Scientist: Which surface does this nanobody cover on its target, an ApeI dehydratase-like domain-containing protein from Desulfobulbaceae?

Target: MTLRHTVSSLATNMVGKICIPEDSPWFNGHFPDEPIFPGIAQIELACDLIADELQVPLQLIRLSRVKFKKIVRPGEILDIRATCGNKENSYTFTIMSEGRETCSGMIILQPSTTTSQSP

Starting nanobody: QVQLVESGGGSVQAGGSLRLSCAASGVTNRIFAQGWFRQAPGKQREFVAAIFRIVGATYYADSVKGRFTITRDNAKNTMYLQMDSLKPEDTAVYYCNAEIRINKFTTRNYWGQGTQVTVSS

Backbone model:
């Protein structure tokens, strides 16, 4: 992993598109208290995209100002956009589907510590 | 290549406890969600519990809330299902599942081989 240093230096828009397959066992209405694609799953997608784009493992520290505006079903294409905030490890994100915002908010993600400190 | 390996299944009397483990190897830093499903003889496979990798939120089927606890050890890439106050109705093959992002555009789910849990009255 030669890109560990680039996280803070990129300070740019991070974008992605993702589609959860219609045949996914997670999203066929199996979550008893949530819409077919639960709001927290949308937040996990945004976090995962940021971690993948930055090539570092991350953990969630805080959420704020999270809004859910549209129910999302498996098979929809989600456009995810995130930008680095003014503070280190701060991000804002917006998820769009079919031209409409489904979810947006602010997240604090911190690089996860790795094996050099653990058993 | 992703591998999911379950362990911890077995037989127990009603009211007892078991702890299942699911060890993940391969491209685990792209795990979106993972958890447990179960299938009793003659029934459809059903959701039991889920956990998300980065956010850490957990979800449970109504039939197991308050009795089962899902946790994850990120350092070991291992997920656990603590099953307390077991009932004969919990008898099933328990399957570990992970939804993993295979590229920037889609995900795929992966299943373990299953582990038998038998609860006798």
């Amino acid at each position: 992993m030669t890109l560990r240093h680039t996280v803070s230096s990129l300070a740019t828009n991070m974008v992605g598109k993702i589609c959860i397959p219609e045949d996914s066992p997670w999203f066929n209405g199996h979550f008893p208290d949530e819409p077919i694609f639960p709001g927290i799953a949308q937040i996990e997608l945004a976090c995962d995209l940021i971690a993948d784009e930055l090539q570092v493992p991350l953990q969630l520290i805080r959420l704020s100002r999270v809004k859910f505006k549209k129910i999302v079903r498996p098979g929809e294409i989600l456009d995810i956009r995130a930008t680095c905030g003014n503070k280190e490890n701060s991000y804002t994100f917006t998820i769009m589907s079919e031209g409409r915002e489904t979810c947006s908010g602010m997240i604090i993600l911190q690089p996860s510590t790795t094996t050099s400190q653990s058993p | 290549q992703v591998q999911l390996v379950e362990s911890g299944g077995g037989s127990v009397q009603a009211g007892g406890s078991l702890r299942l483990s699911c060890a993940a190897s391969g491209v685990t830093n792209r795990i979106f969600a993972q958890g447990w499903f179960r299938q009793a003889p003659g029934k459809q496979r059903e959701f039991v519990a889920a956990i998300f990798r980065i956010v850490g939120a957990t979800y449970y089927a109504d039939s197991v809330k308050g009795r089962f606890t899902i946790t994850r050890d990120n350092a070991k890439n291992t997920m656990y299902l603590q099953m307390d106050s077991l009932k004969p109705e919990d008898t099933a093959v328990y399957y570990c599942n992970a939804e993993i992002r295979i590229n920037k555009f889609t995900t795929r789910n992966y299943w373990g081989q299953g582990t038998q849990v038998t609860v006798s009255s």

Colleague: An acid-rich helix, neighboring strands and a loop carrying the target's Pro25 and Trp26. Numbering is sequential along each chain, without antibody conventions. All structures and binding outcomes here are computed predictions, not measurements.

Scientist: Each design modifies the template, our best so far. The binder's Lys104, in CDR3, forms a salt bridge with the target's Glu53. Does K104R weaken binding?

Colleague: No, predicted binding is essentially unchanged. Arginine only grazes the target's Lys17 and Ile18, so that bridge seems dispensable.

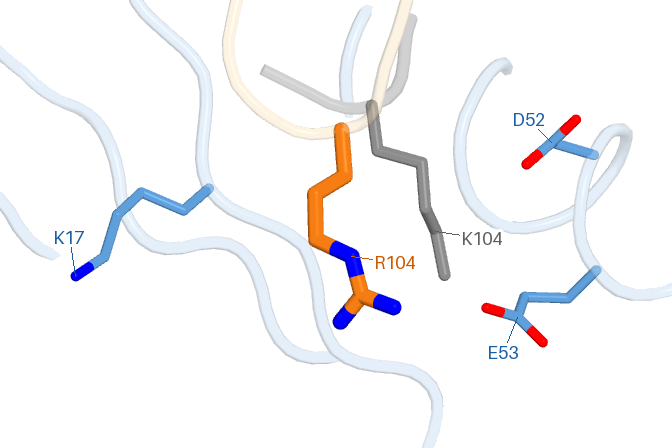
K104R beside Lys17, Asp52 and Glu53, with the old side chain gray, the new one orange and target residues blue. Here and below, any dashes link polar atoms that lie close in one sampled model; a bond that most other predictions lack is treated as absent in the text.

Scientist: Our Phe32, in CDR1, touches the target's Phe37, Ala41, Glu44 and Leu45. In CDR2, Phe52 covers target residues Ile40, Ala41 and Glu44, while Ile54 lies along Glu44, Cys47, Asp48 and Gln59. How would F32L, F52R and I54H change engagement?

Colleague: They weaken it in the model. Leu32 loses the target's Phe37 and Ala41, Arg52 loses Ile40, and our Arg53 loses its bridge to Asp48, although His54 gains a hydrogen bond. Poorer nonpolar packing may be responsible.

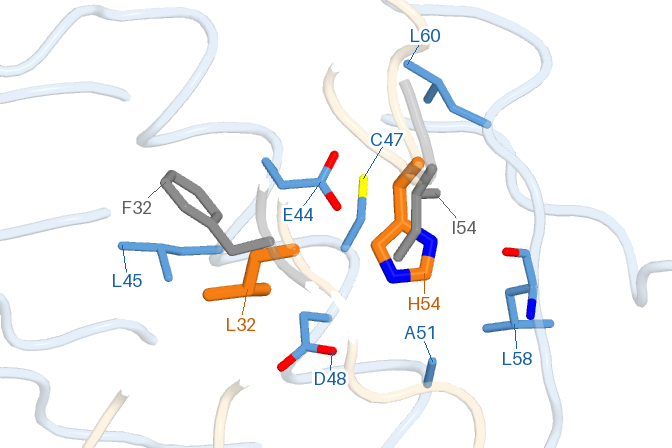
I54H and F32L with the target's Glu44, Leu45, Cys47 and Asp48.

Scientist: Our Tyr59 rests against the target's Phe31 and Ile40, and our Asn109 against Pro25. Are Y59D and N109D, together with F52Y, deleterious?

Colleague: No, they are predicted to be neutral. Tyr52 and Asp109 keep their predecessors' partners, while Asp59 trades packing for a hydrogen bond to the target's His30, perhaps an even exchange.

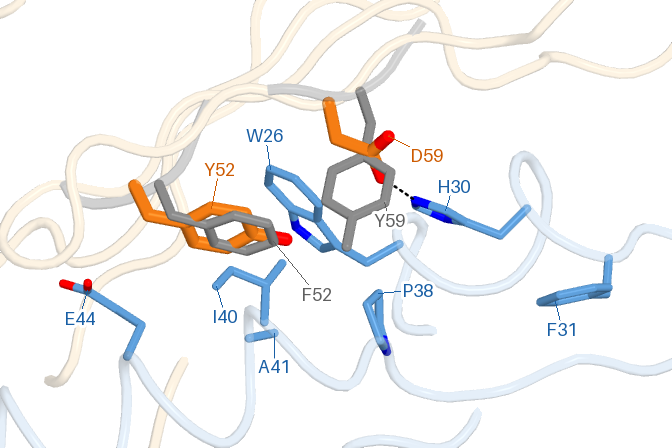
F52Y and Y59D near the target's His30, Phe31, Ile40 and Glu44.

Scientist: Our Val55 nestles among the target's Ile40, Ile43, Glu44 and Leu60. Does V55R, with F32V, weaken binding?

Colleague: Yes, the prediction is far worse, and no reliable binding arrangement emerges. A long, charged arginine may not fit that greasy spot, but shrinking Phe32 could also contribute.

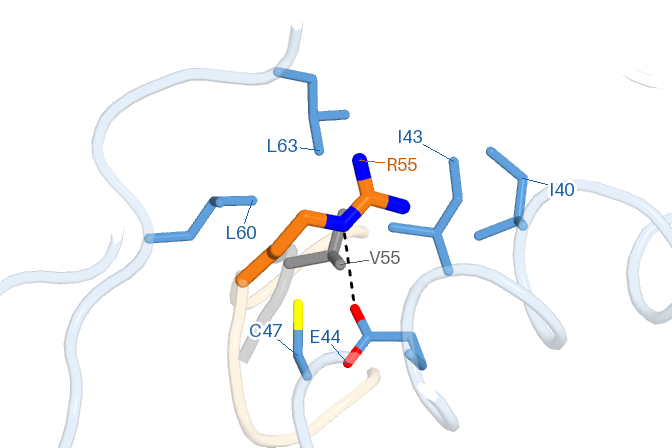
V55R among the target's Ile40, Ile43, Glu44 and Leu60.

Scientist: How would F52N alone, replacing the ring over the target's Ile40 and Ala41, change engagement?

Colleague: Predicted engagement falls sharply. Asparagine retains only the contact with Glu44, and its polar amide probably suits this hydrophobic patch poorly.

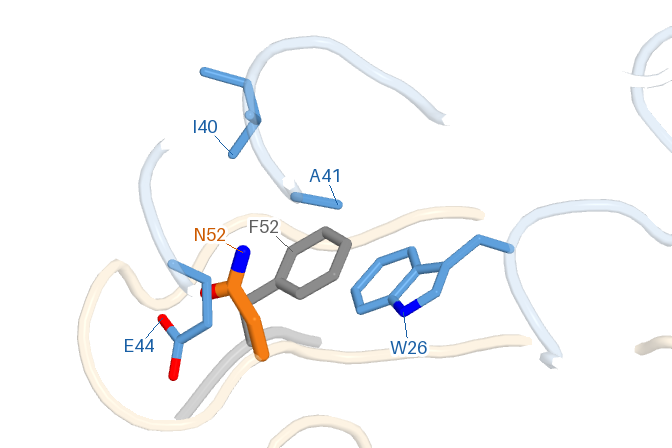
F52N with the target's Trp26, Ile40, Ala41 and Glu44.

Scientist: Our Phe105 leans on the target's Lys17 and pairs backbones with Cys19. Is F105T, with F52Y, deleterious?

Colleague: No, the computed effect is neutral. Both positions keep their contacts, plausibly because tyrosine preserves the ring and threonine suits strand-like pairing.

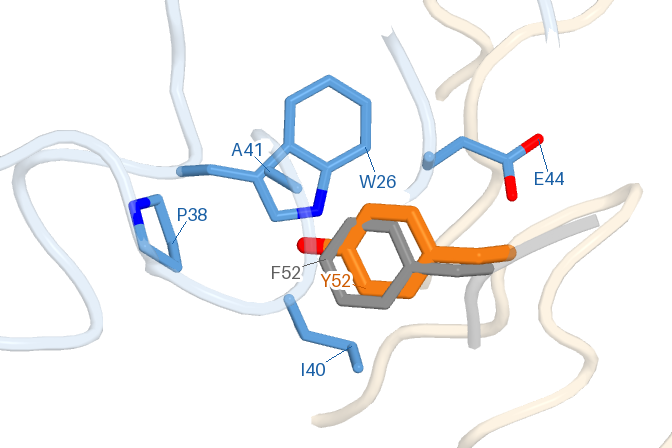
F52Y beside the target's Ile40, Ala41 and Glu44.

Scientist: Our Arg53 bridges to the target's Asp48, and our Glu99 hydrogen-bonds to Ser24 and touches Trp26. Do R53I and E99Y, with F52P, weaken binding?

Colleague: No, predicted binding holds. Ile53 loses the bridge, but our Arg30 picks up Asp48, and Tyr99 meets the target's Pro21. Pro52 touches only Glu44, as asparagine did, so lost contacts alone cannot explain asparagine's cost. Proline's nonpolar character or the accompanying replacements may compensate.

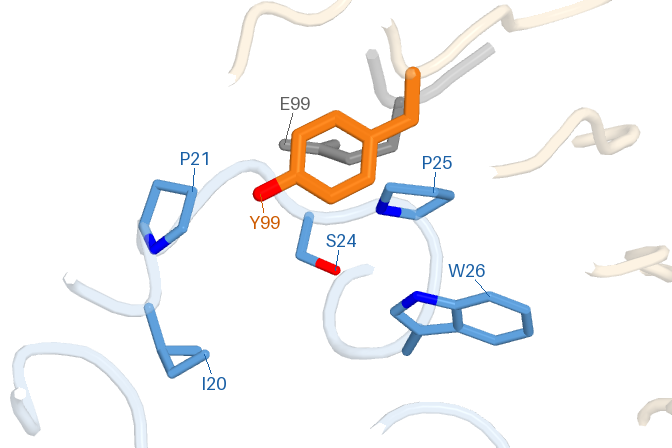
E99Y near the target's Pro21, Ser24 and Trp26.

Scientist: How would F105I, removing the ring against the target's Lys17, change engagement?

Colleague: The model leaves it about the same. The Lys17 contact disappears while the pairing with Cys19 stays, suggesting that the side chain matters little.

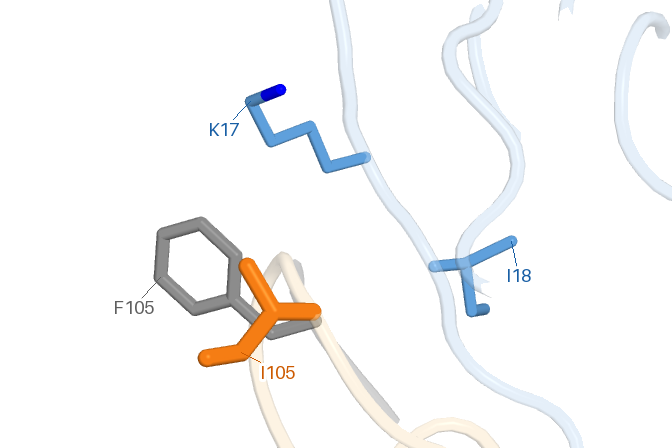
F105I beside the target's Lys17 and Ile18.

Scientist: Our Thr107, in CDR3, touches the target's Ile20. Is T107L deleterious?

Colleague: No, it is predicted to be advantageous, and this design becomes the template. Leucine reaches the target's Ile18 and Pro21, probably burying more nonpolar surface than the shorter, polar threonine.

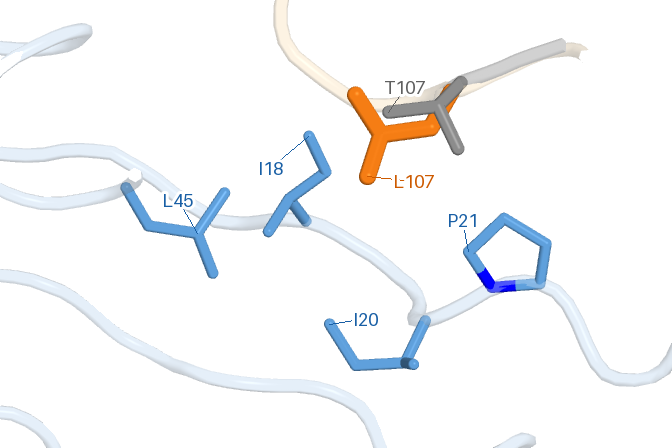
T107L among the target's Ile18, Ile20 and Pro21.

Scientist: Our Tyr59 now contacts the target's His30 and Ile40. Does Y59R weaken binding?

Colleague: No, the prediction hardly moves. Arginine merely brushes the target's Pro38. With aspartate also tolerated, this position seems to contribute little.

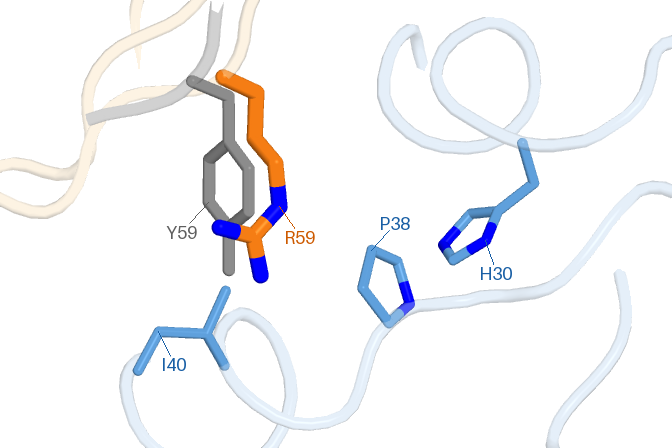
Y59R near the target's His30, Pro38 and Ile40.

Scientist: Besides lying along the helix, our Ile54 pairs backbones with the target's Leu60. How would I54E change engagement?

Colleague: It greatly weakens modelled engagement. Glutamate loses that pairing and the contacts with Asp48 and Gln59, and our Arg53 loses its bridge. Repulsion from the target's Glu44 and Asp48 is a likely cause.

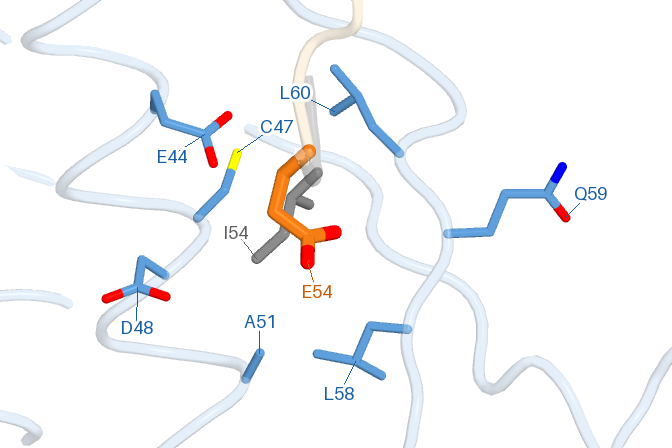
I54E beside the target's Glu44, Cys47, Asp48 and Leu60.

Scientist: Our Arg30 forms a salt bridge with the target's Asp52. Is R30G, with N109D beside Pro25, deleterious?

Colleague: Yes, according to the prediction. Gly30 scarcely reaches the target's Asp48, while Asp109 still touches Pro25. I suspect the lost bridge, since N109D appeared earlier in a neutral design.

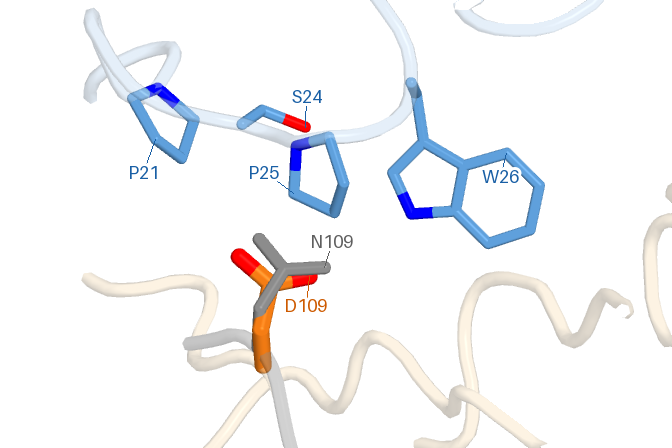
N109D near the target's Pro21, Ser24, Pro25 and Trp26.

Scientist: Our Ala33 has no steady contact, while our Arg101 touches the target's Ile18 and bridges to Asp48 and Asp52. Do A33V and R101N weaken binding?

Colleague: No, predicted binding is stronger, and both enter the template. Val33 reaches the target's Trp26, and Asn101 hydrogen-bonds to Asp48. Our Arg30 and Lys104 gain bridges to Asp48 and Asp52, respectively, apparently covering for Arg101. Neither replacement can be credited separately.

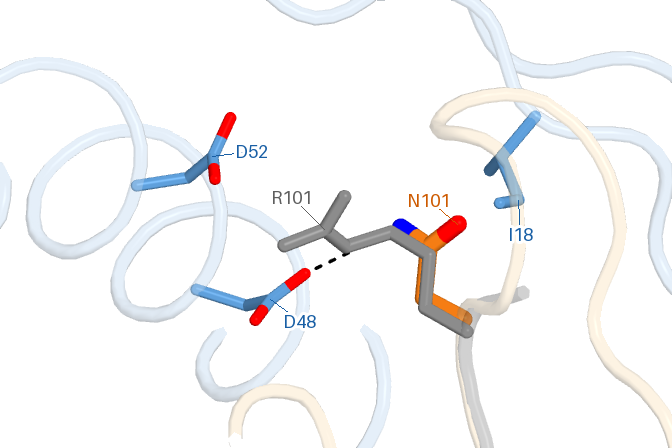
R101N with the target's Ile18, Asp48 and Asp52.

Scientist: How would F105T and N109D, at the contacts with the target's Lys17 and Pro25, change engagement?

Colleague: Computed engagement stays level. Thr105 keeps only its backbone pairing, and Asp109 approaches the target's like-charged Asp23. A hydrogen bond from our Thr106 to Cys19 may offset that.

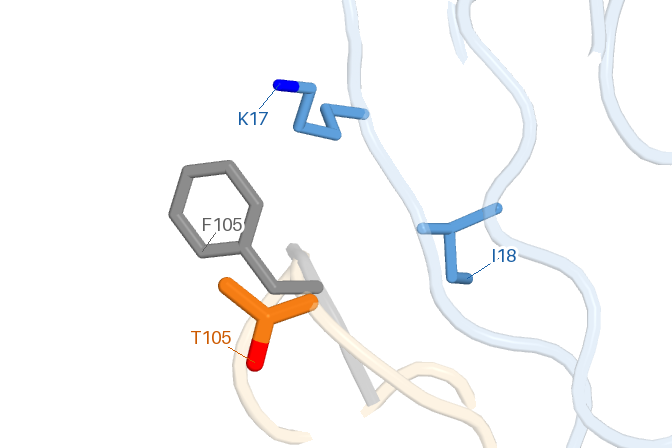
F105T beside the target's Lys17 and Ile18.

Scientist: Is N109D alone, against the target's Pro25, deleterious?

Colleague: No, it is neutral in the model. The similarly shaped aspartate keeps that contact, which supports blaming R30G earlier.

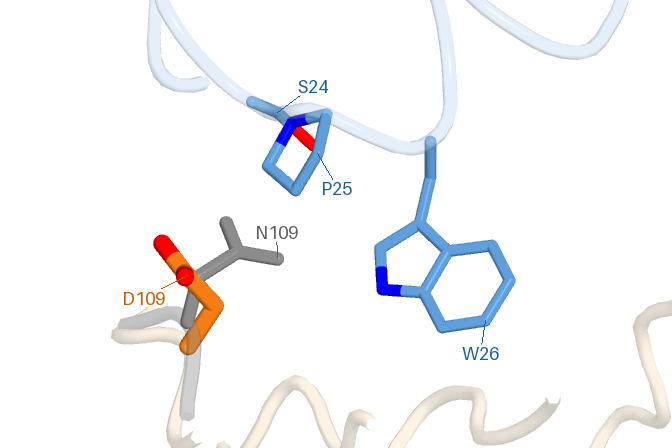
N109D beside the target's Ser24, Pro25 and Trp26.

Scientist: Our Phe32 now touches the target's Phe27, Phe37, Ala41, Glu44 and Leu45. Does F32I, with F52Y and F105T, weaken binding?

Colleague: No, it is predicted to strengthen, so all three join the template. Ile32 settles on the target's Glu44, Leu45 and Asp48, Tyr52 keeps its partners, and Thr105 keeps its backbone pairing. Our Ile54, Ala57 and Leu107 gain the target's Leu58, Ile40 and Phe37, respectively, suggesting a snugger fit. F52Y with F105T was neutral on an earlier template, which points toward F32I without isolating it.

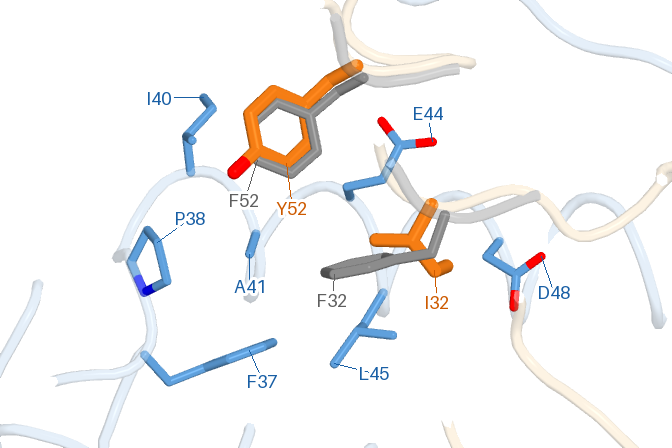
F32I and F52Y with the target's Ile40, Ala41, Glu44, Leu45 and Asp48.

Scientist: Our Tyr52 and Val55 share the target's Ile40, and our Asn101 hydrogen-bonds to Asp48. How would Y52F, V55L and N101Q change engagement?

Colleague: They weaken predicted engagement. Phe52 and Leu55 keep the old contacts, but Gln101 trades its hydrogen bond for contact with the target's Ile18. Our Ile54 and Leu107 lose the target's Leu58 and Phe37. The longer side chains may shift the fit, though the cause is unresolved.

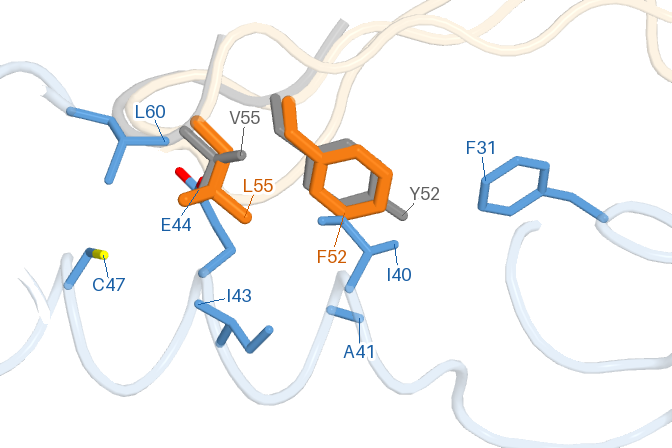
V55L and Y52F among the target's Phe31, Ile40, Ile43 and Leu60.

Scientist: Which design is best overall?

Colleague: The one carrying F32I, A33V, F52Y, R101N, F105T and T107L. It is predicted to bind far better than the start, with a confidently modelled interface.

Final nanobody: QVQLVESGGGSVQAGGSLRLSCAASGVTNRIIVQGWFRQAPGKQREFVAAIYRIVGATYYADSVKGRFTITRDNAKNTMYLQMDSLKPEDTAVYYCNAEININKTTLRNYWGQGTQVTVSS

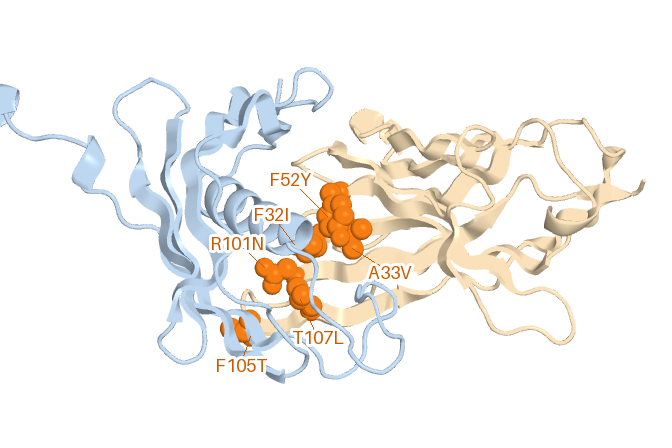
The final complex, with the target pale blue, the binder pale orange and side chains that differ from the start as orange spheres.

Scientist: What does this target want from a binder?

Colleague: The predictions favor hydrophobic packing along its helix: an aromatic ring at binder position 52, isoleucine at 54 and valine at 55. They also favor Leu107 against the target's Ile18 and Pro21, and Arg30 facing its Asp48 and Asp52. The binder's Ile32 on the helix, Val33 on Trp26 and Asn101 on Asp48 are favored too, though only shown in combinations. Binder positions 59, 104, 105 and 109 look tolerant. Avoid asparagine at 52 and glutamate at 54, and be wary of arginine at 55 or glycine at 30.